User: The target here is an XRE-family transcriptional regulator with a helix-turn-helix domain, from Sphingobacteriaceae; the sequence may be one domain of it. The binder is an 88-residue minibinder.
Target sequence: MYANNPTIKFQICLPFVAMADKKDIFLVSFGKHLKEIREGKKVRSGKSISLRKLEQLSNVDFSQIHKIEIGQSAPSLTTLNSLATGLDITLAELVTFNVER
Starting binder: MSKKEKKEKEAEEIFEEYFQLFVESIESGEDPNEAMIDALSDLIDDLLDLADSEEDAKKYRKKIFDFAVEMVIEMVRYKEEKEKEAAQ

Here is the predicted structure of the unmutated complex.
Amino acid sequence: MYANNPTIKFQICLPFVAMADKKDIFLVSFGKHLKEIREGKKVRSGKSISLRKLEQLSNVDFSQIHKIEIGQSAPSLTTLNSLATGLDITLAELVTFNVER
Amino acid sequence: MSKKEKKEKEAEEIFEEYFQLFVESIESGEDPNEAMIDALSDLIDDLLDLADSEEDAKKYRKKIFDFAVEMVIEMVRYKEEKEKEAAQ
Repeated sequence: MYANNPTIKFQICLPFVAMADKKDIFLVSFGKHLKEIREGKKVRSGKSISLRKLEQLSNVDFSQIHKIEIGQSAPSLTTLNSLATGLDITLAELVTFNVER
Repeated sequence: MSKKEKKEKEAEEIFEEYFQLFVESIESGEDPNEAMIDALSDLIDDLLDLADSEEDAKKYRKKIFDFAVEMVIEMVRYKEEKEKEAAQ
């Protein structure tokens, strides 16, 4: 929803409600998908690996992986490829997910 | 740096990083119970990889307990802040 009059929103809107309205459902859906893969819930091996372990395998910074998983950061194409390599899956498998509301 | 000193430094980094992750997760709106479980699960996996002996495991037991207490304290602080904001 496009932001309305800032004065009205500032006076009546709780900070968390405003932050939730800014969350990109596409990014949140991808982040959940990535976390489920990392935790072994969507891949055939079922092996869970920690955020630090994925950092070691992918060379993507621990903090960035976390922000992606919680929907706070959009990964670049090169970041996606690095994550897929670290997870030992194809890039196609990594980006095949459902956008849920 | 000796092997012992390097391992102690890495353990400290693991605890610090997962506590920061936990705080960021609850601030983003994740359920605090799930955020705690996620952080503890990754923390334990990394500490098991780091542990070379039963002595390491015994030392980590106390540190893990202290870490969990700190997480609960943070959850209470967060809940109290939200209740104060809602009451106003």
What does the binding site look like, and how does the starting design use it?

Reply: The site is mostly helical and rich in positive charge. Target K35, R38, R52 and K53 lie on helices, with K23 on a loop. Among them are the acidic E39 and E55, the polar loop residues S48 and S50, and a less polar area around L51, F62, H66 and I70.

Two binder helices cover it. On helix 1, E10 and E17 form salt bridges with R52, I14 rests on R52, the Y18 side chain hydrogen-bonds to R52's backbone, and L21 touches F62 and H66. On helix 2, D38 pairs with K35, D42 pairs with R38 and hydrogen-bonds to L51's backbone, and D46 pairs with R52 and hydrogen-bonds to S50.

All of this, structures and outcomes alike, comes from computation; no experiment has tested any of it.

User: Start with helix 1. Characterise the effect of Y18Q on binding to the target.

Reply: Binding is predicted to suffer badly, so the starting design remains the baseline. Y18 lies against target R52 and its side chain hydrogen-bonds to that residue's backbone. With Q18 the model finds no settled binding position, so there are no new contacts to compare. A likely reason is the loss of the broad aromatic ring, which glutamine cannot replace even though it is polar.

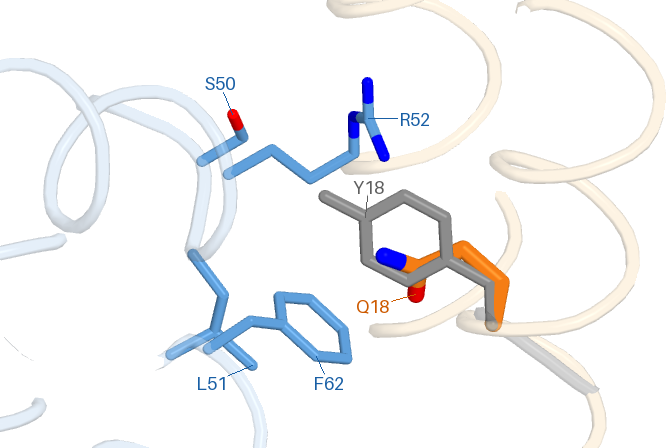
Y18Q near target residues S50, L51, R52 and F62, with the old side chain in gray, the new one in orange and the target in blue. Each close-up shows one of several predicted models, with close polar atoms joined by dashes; the discussion ignores those that don't recur across predictions.

User: Now helix 2. Rate D46N as a modification to the binder's binding.

Reply: Harmful, most likely, and by a wide margin; the baseline is unchanged. D46 forms a salt bridge with target R52, lies against it, and hydrogen-bonds to S50. N46 is close in size but uncharged, and the model again settles on no binding position. The missing negative charge beside R52 probably matters.

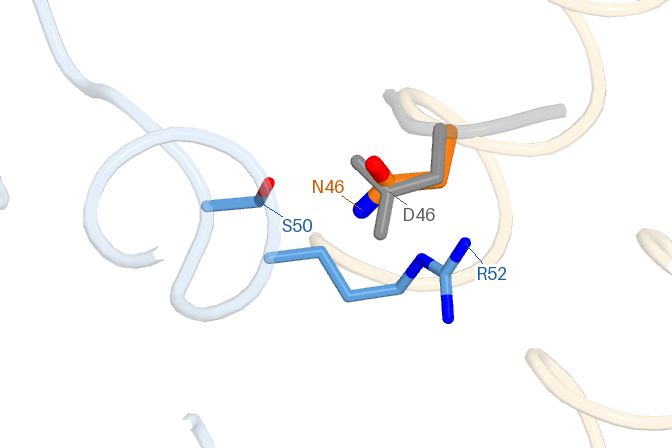
D46N beside target residues S50 and R52.

User: Next door is D45. Would D45L likely compromise the hold of the binder on the target?

Reply: Unlikely; the hold would probably tighten, and D45L becomes the new baseline. D45 has no steady contact with the target, whereas L45 rests on target S48 and I49. The binder shifts, and D46 loses its salt bridge with R52 while still touching it. The gain plausibly comes from the added nonpolar contact, notably with I49.

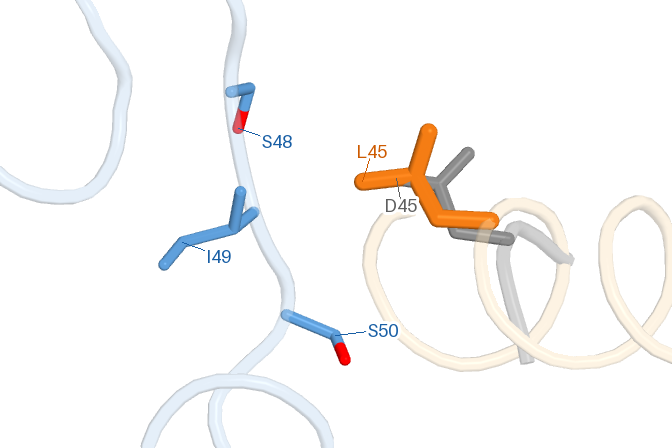
D45L beside target residues S48, I49 and S50.

User: Back on helix 1, characterise the effect of V23A on binding to the target.

Reply: Binding is predicted to be essentially unaltered, so the baseline stays. Neither V23 nor A23 steadily touches the target. Trimming a side chain that isn't part of the interface would be expected to change little.

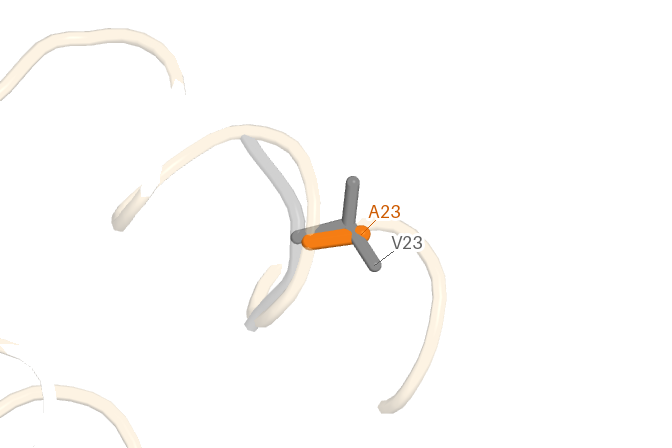
V23A, with no target residue close enough to be drawn.

User: Rate E16Q, also on helix 1, as a modification to the binder's binding.

Reply: Neutral, most likely, and the baseline is kept. E16 makes no steady contact with the target, and neither does Q16, although the modelled position shifts. Removing this negative charge probably costs little because it has no partner on the target.

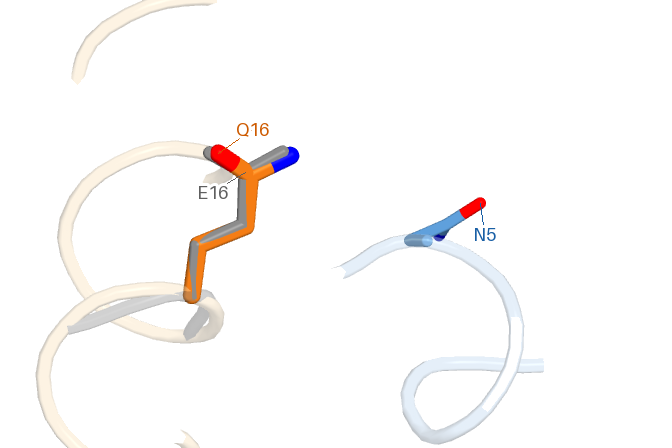
E16Q, with target residue N5 drawn.

User: Would D46S likely compromise the hold of the binder on the target?

Reply: Yes, likely compromising it severely, so the baseline stands. In the baseline, D46 hydrogen-bonds to target S50 and lies against R52. S46 keeps both contacts, and D42 even gains one with L51 as the binder shifts. The contacts alone therefore don't explain the drop; losing a negative charge near R52 is one possible reason.

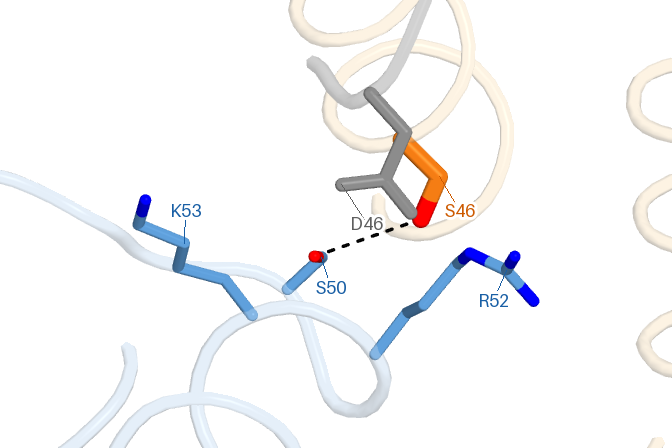
D46S near target residues S50, R52 and K53.

User: One turn back along helix 2, characterise the effect of D42Y on binding to the target.

Reply: Binding is predicted to suffer badly, and the baseline is retained. D42 has a salt bridge with target R38, touches S50, and hydrogen-bonds to L51's backbone. Y42 instead rests on L51 and H66 and hydrogen-bonds to H66. The binder shifts: L21 gains contact with S63 and D38 with H66, but Y18 loses its hydrogen bond to R52's backbone. The new contacts apparently don't make up for losing the polar links to R38 and L51.

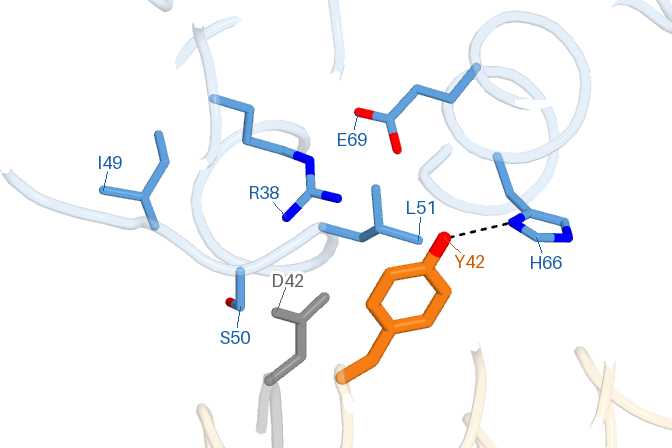
D42Y near target residues R38, I49, S50, L51, H66 and E69.

User: Rate I14T, on helix 1, as a modification to the binder's binding.

Reply: Harmful, most likely, and strongly so; the baseline doesn't change. I14 rests on target R52, while the smaller, more polar T14 has only marginal contact with it. After a shift, D46 regains its salt bridge with R52, but E10 loses its own. The reduced nonpolar bulk at position 14 probably contributes.

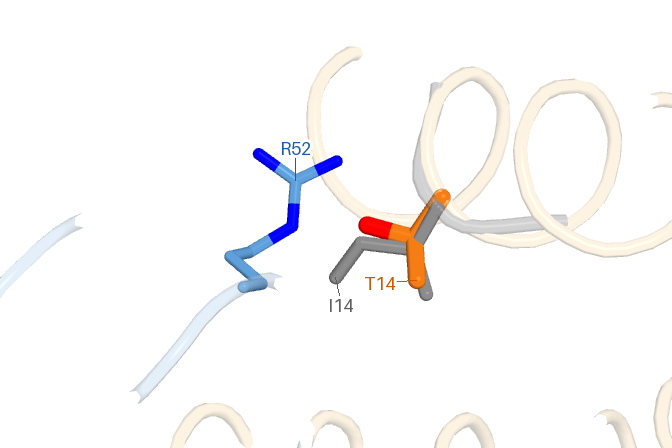
I14T beside target residue R52.

User: Would D42I likely compromise the hold of the binder on the target?

Reply: Yes, likely compromising it severely, and the baseline holds. D42's salt bridge with target R38 and its hydrogen bond to L51's backbone are both beyond isoleucine's nonpolar side chain. The model finds no settled position for this design, which fits a need for a polar group here.

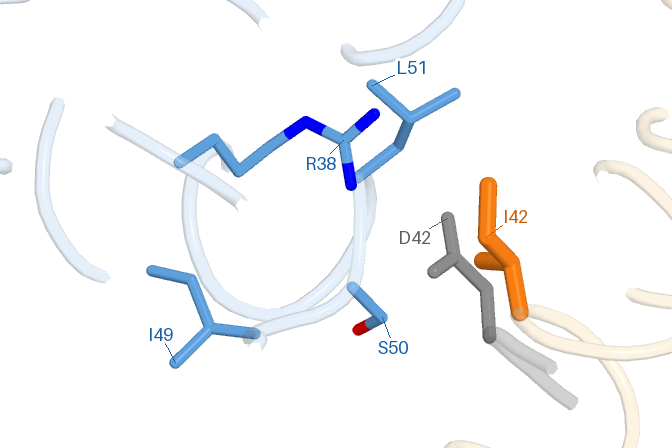
D42I near target residues R38, I49, S50 and L51.

User: Now three mutations together: E17M and L21V on helix 1, and D42N on helix 2. Characterise their effect on binding to the target.

Reply: Binding is predicted to improve, and the triple mutant becomes the baseline. E17 has a salt bridge with target R52; M17 gives that up and rests on R52 and F62. L21 touches F62 and H66; V21 touches both plus L51, and its backbone hydrogen-bonds to H66. N42 keeps contact with S50 and the hydrogen bond to L51's backbone, and exchanges D42's salt bridge with R38 for a hydrogen bond. The binder shifts, and Y18 gains contact with L51. Extra nonpolar contact may help, but nothing here separates the three mutations.

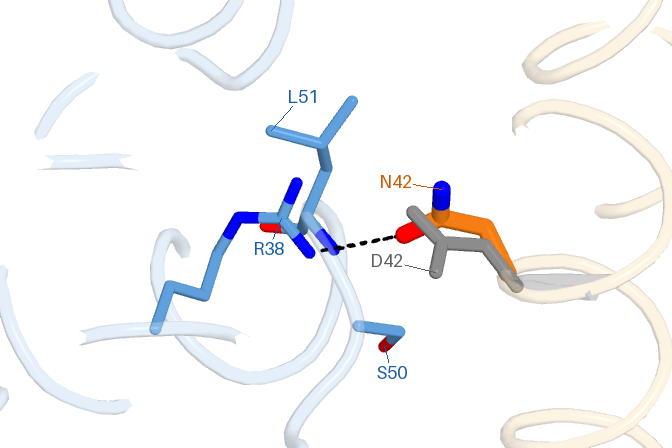
D42N, one of three mutations in this design, near target residues R38, S50 and L51.

User: Rate S28W, near the end of helix 1, as a modification to the binder's binding.

Reply: Beneficial, most likely, and S28W joins the baseline. In the baseline, S28 has only slight contact with target I70 and Q72. W28 reaches across K23, I70, G71 and Q72, and its side chain hydrogen-bonds to I70's backbone. The large aromatic surface probably accounts for much of the gain.

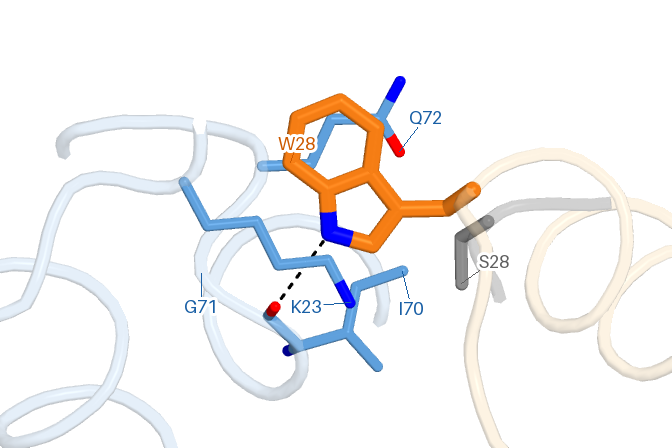
S28W among target residues K23, I70, G71 and Q72.

User: Would M17F, Y18K and L45G together likely compromise the hold of the binder on the target?

Reply: Yes, likely compromising it severely; the baseline stays put. M17 rests on target R52 and F62, Y18 touches L51 and hydrogen-bonds to R52's backbone, and L45 lies against S48, I49 and S50. With all three changed, the model settles on no binding position. Y18K puts a positive charge near R52, a plausible problem, but the blame can't be divided among the mutations.

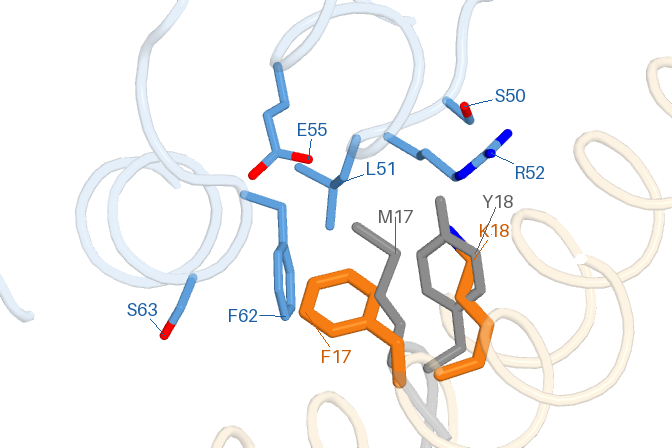
M17F and Y18K near target residues S50, L51, R52, E55, F62 and S63.

User: Another set of three: E10K and I14F on helix 1, with D46E on helix 2. Characterise their effect on binding to the target.

Reply: Binding is predicted to suffer badly, so the baseline is untouched. E10's salt bridge with target R52 gives way to K10, a positive charge close to another. F14 still rests on R52, as I14 did. E46 keeps the hydrogen bond to S50 and contact with R52, and also touches S50. The repulsion at position 10 is the clearest visible fault, though the separate effects remain unknown.

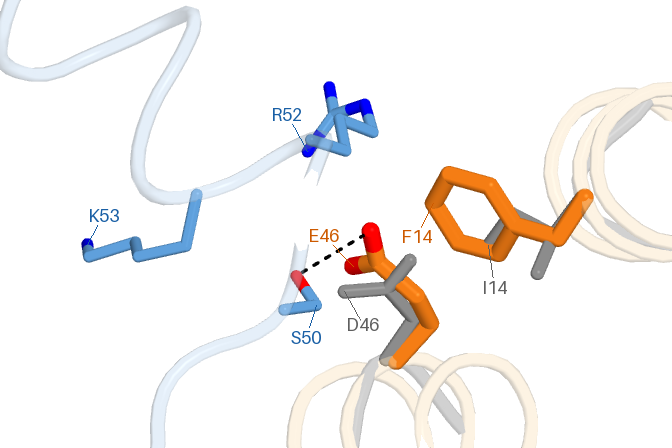
D46E and I14F near target residues S50, R52 and K53.

User: Rate D46W as a modification to the binder's binding.

Reply: Harmful, most likely, by a wide margin, and the baseline survives. D46 hydrogen-bonds to target S50 and touches R52; W46 keeps only the contact with R52. As the binder shifts, E10 and M17 lose contact with R52, and N42 loses contact with S50. Replacing a small acid with a bulky, uncharged ring seems a poor exchange here.

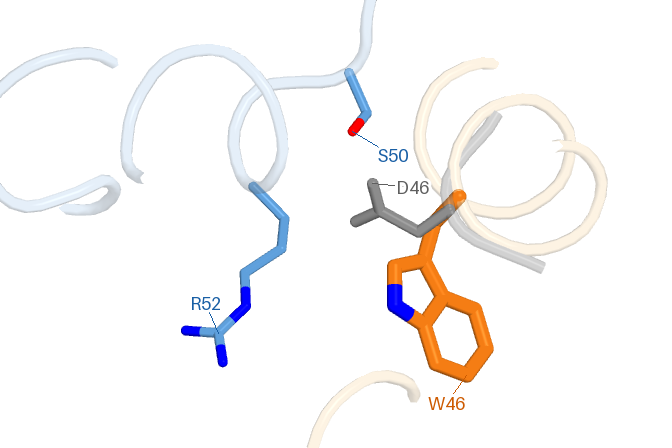
D46W beside target residues S50 and R52.

User: Would D46Q likely compromise the hold of the binder on the target?

Reply: Yes, likely compromising it severely, and the baseline remains. D46's hydrogen bond to target S50 and contact with R52 have no modelled counterpart, because the design with Q46 reaches no settled position. Glutamine is polar but uncharged, so the result again fits a need for negative charge near R52.

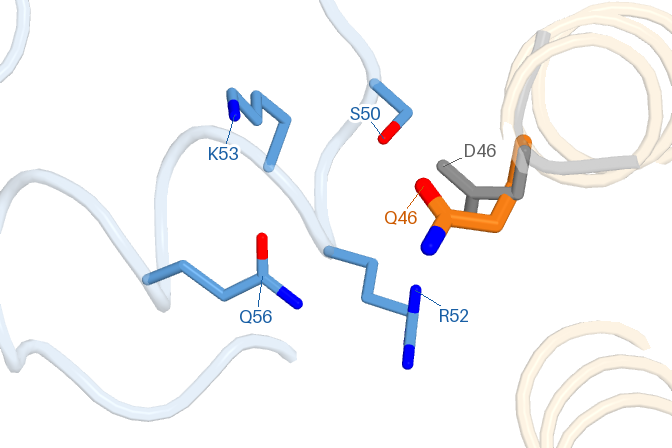
D46Q near target residues S50, R52, K53 and Q56.

User: Characterise the effect of L45D, which restores the starting residue, on binding to the target.

Reply: Binding is predicted to be about unaltered, so the baseline is kept. L45 rests on target S48, I49 and S50; D45 has only slight contact with S48, and N42 loses its contact with L51. The contacts don't explain why so little changes. Perhaps the other mutations now in the baseline make leucine less important.

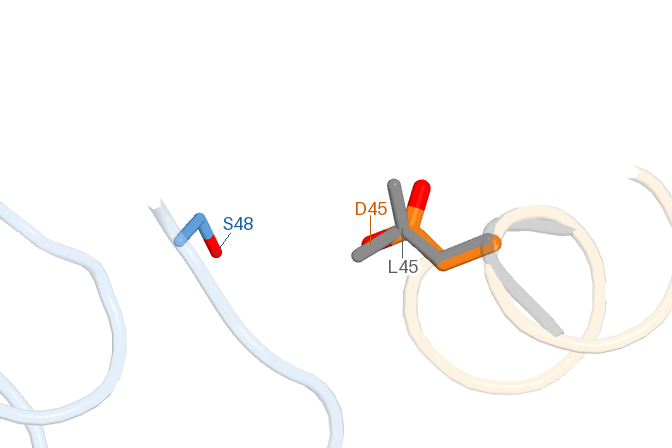
L45D beside target residue S48.

User: Which design comes out best overall?

Reply: The baseline carrying D45L, E17M, L21V, D42N and S28W, which is predicted to bind far better than the starting design.
Best design: MSKKEKKEKEAEEIFEMYFQVFVESIEWGEDPNEAMIDALSNLILDLLDLADSEEDAKKYRKKIFDFAVEMVIEMVRYKEEKEKEAAQ

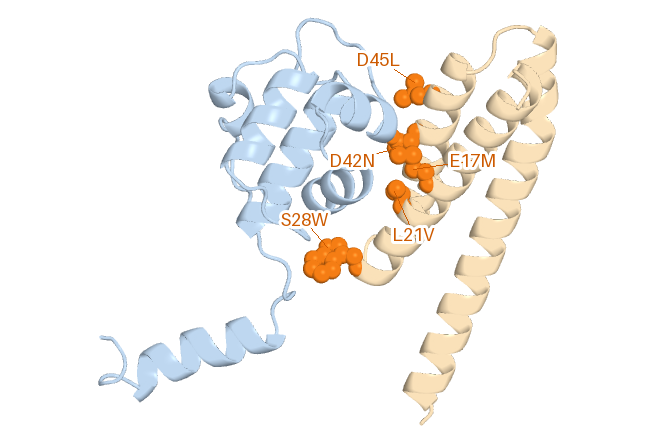
The whole complex, with the target in pale blue, the binder in pale orange, and the side chains that differ from the start as orange spheres.

User: So what does this target want from a binder?

Reply: The predictions favor a negative charge facing target R52. D46 is the least replaceable position tried: N, S, Q and W each do far worse alone, and E does so alongside two other mutations. E10 also pairs with R52, and lysine there is best avoided, though it was tried only in company.

Around that charge, the predictions favor keeping Y18, whose ring and hydrogen bond glutamine doesn't replace, and a nonpolar I14 rather than threonine. Position 42 wants a polar side chain that reaches R38 and L51's backbone: D serves, N works within a winning trio, and Y and I fail.

Nonpolar surface helps in places. W28 covers the patch around I70, the clearest single gain on helix 1. M17 and V21 rest on F62, but their benefit can't be separated from D42N. L45 helps early, yet matters little in the best design. D38 and E30 form salt bridges with K35 and K23 there, which suits their charge, though neither position was varied.

Positions 16 and 23, away from the target, appear tolerant of the small changes tried.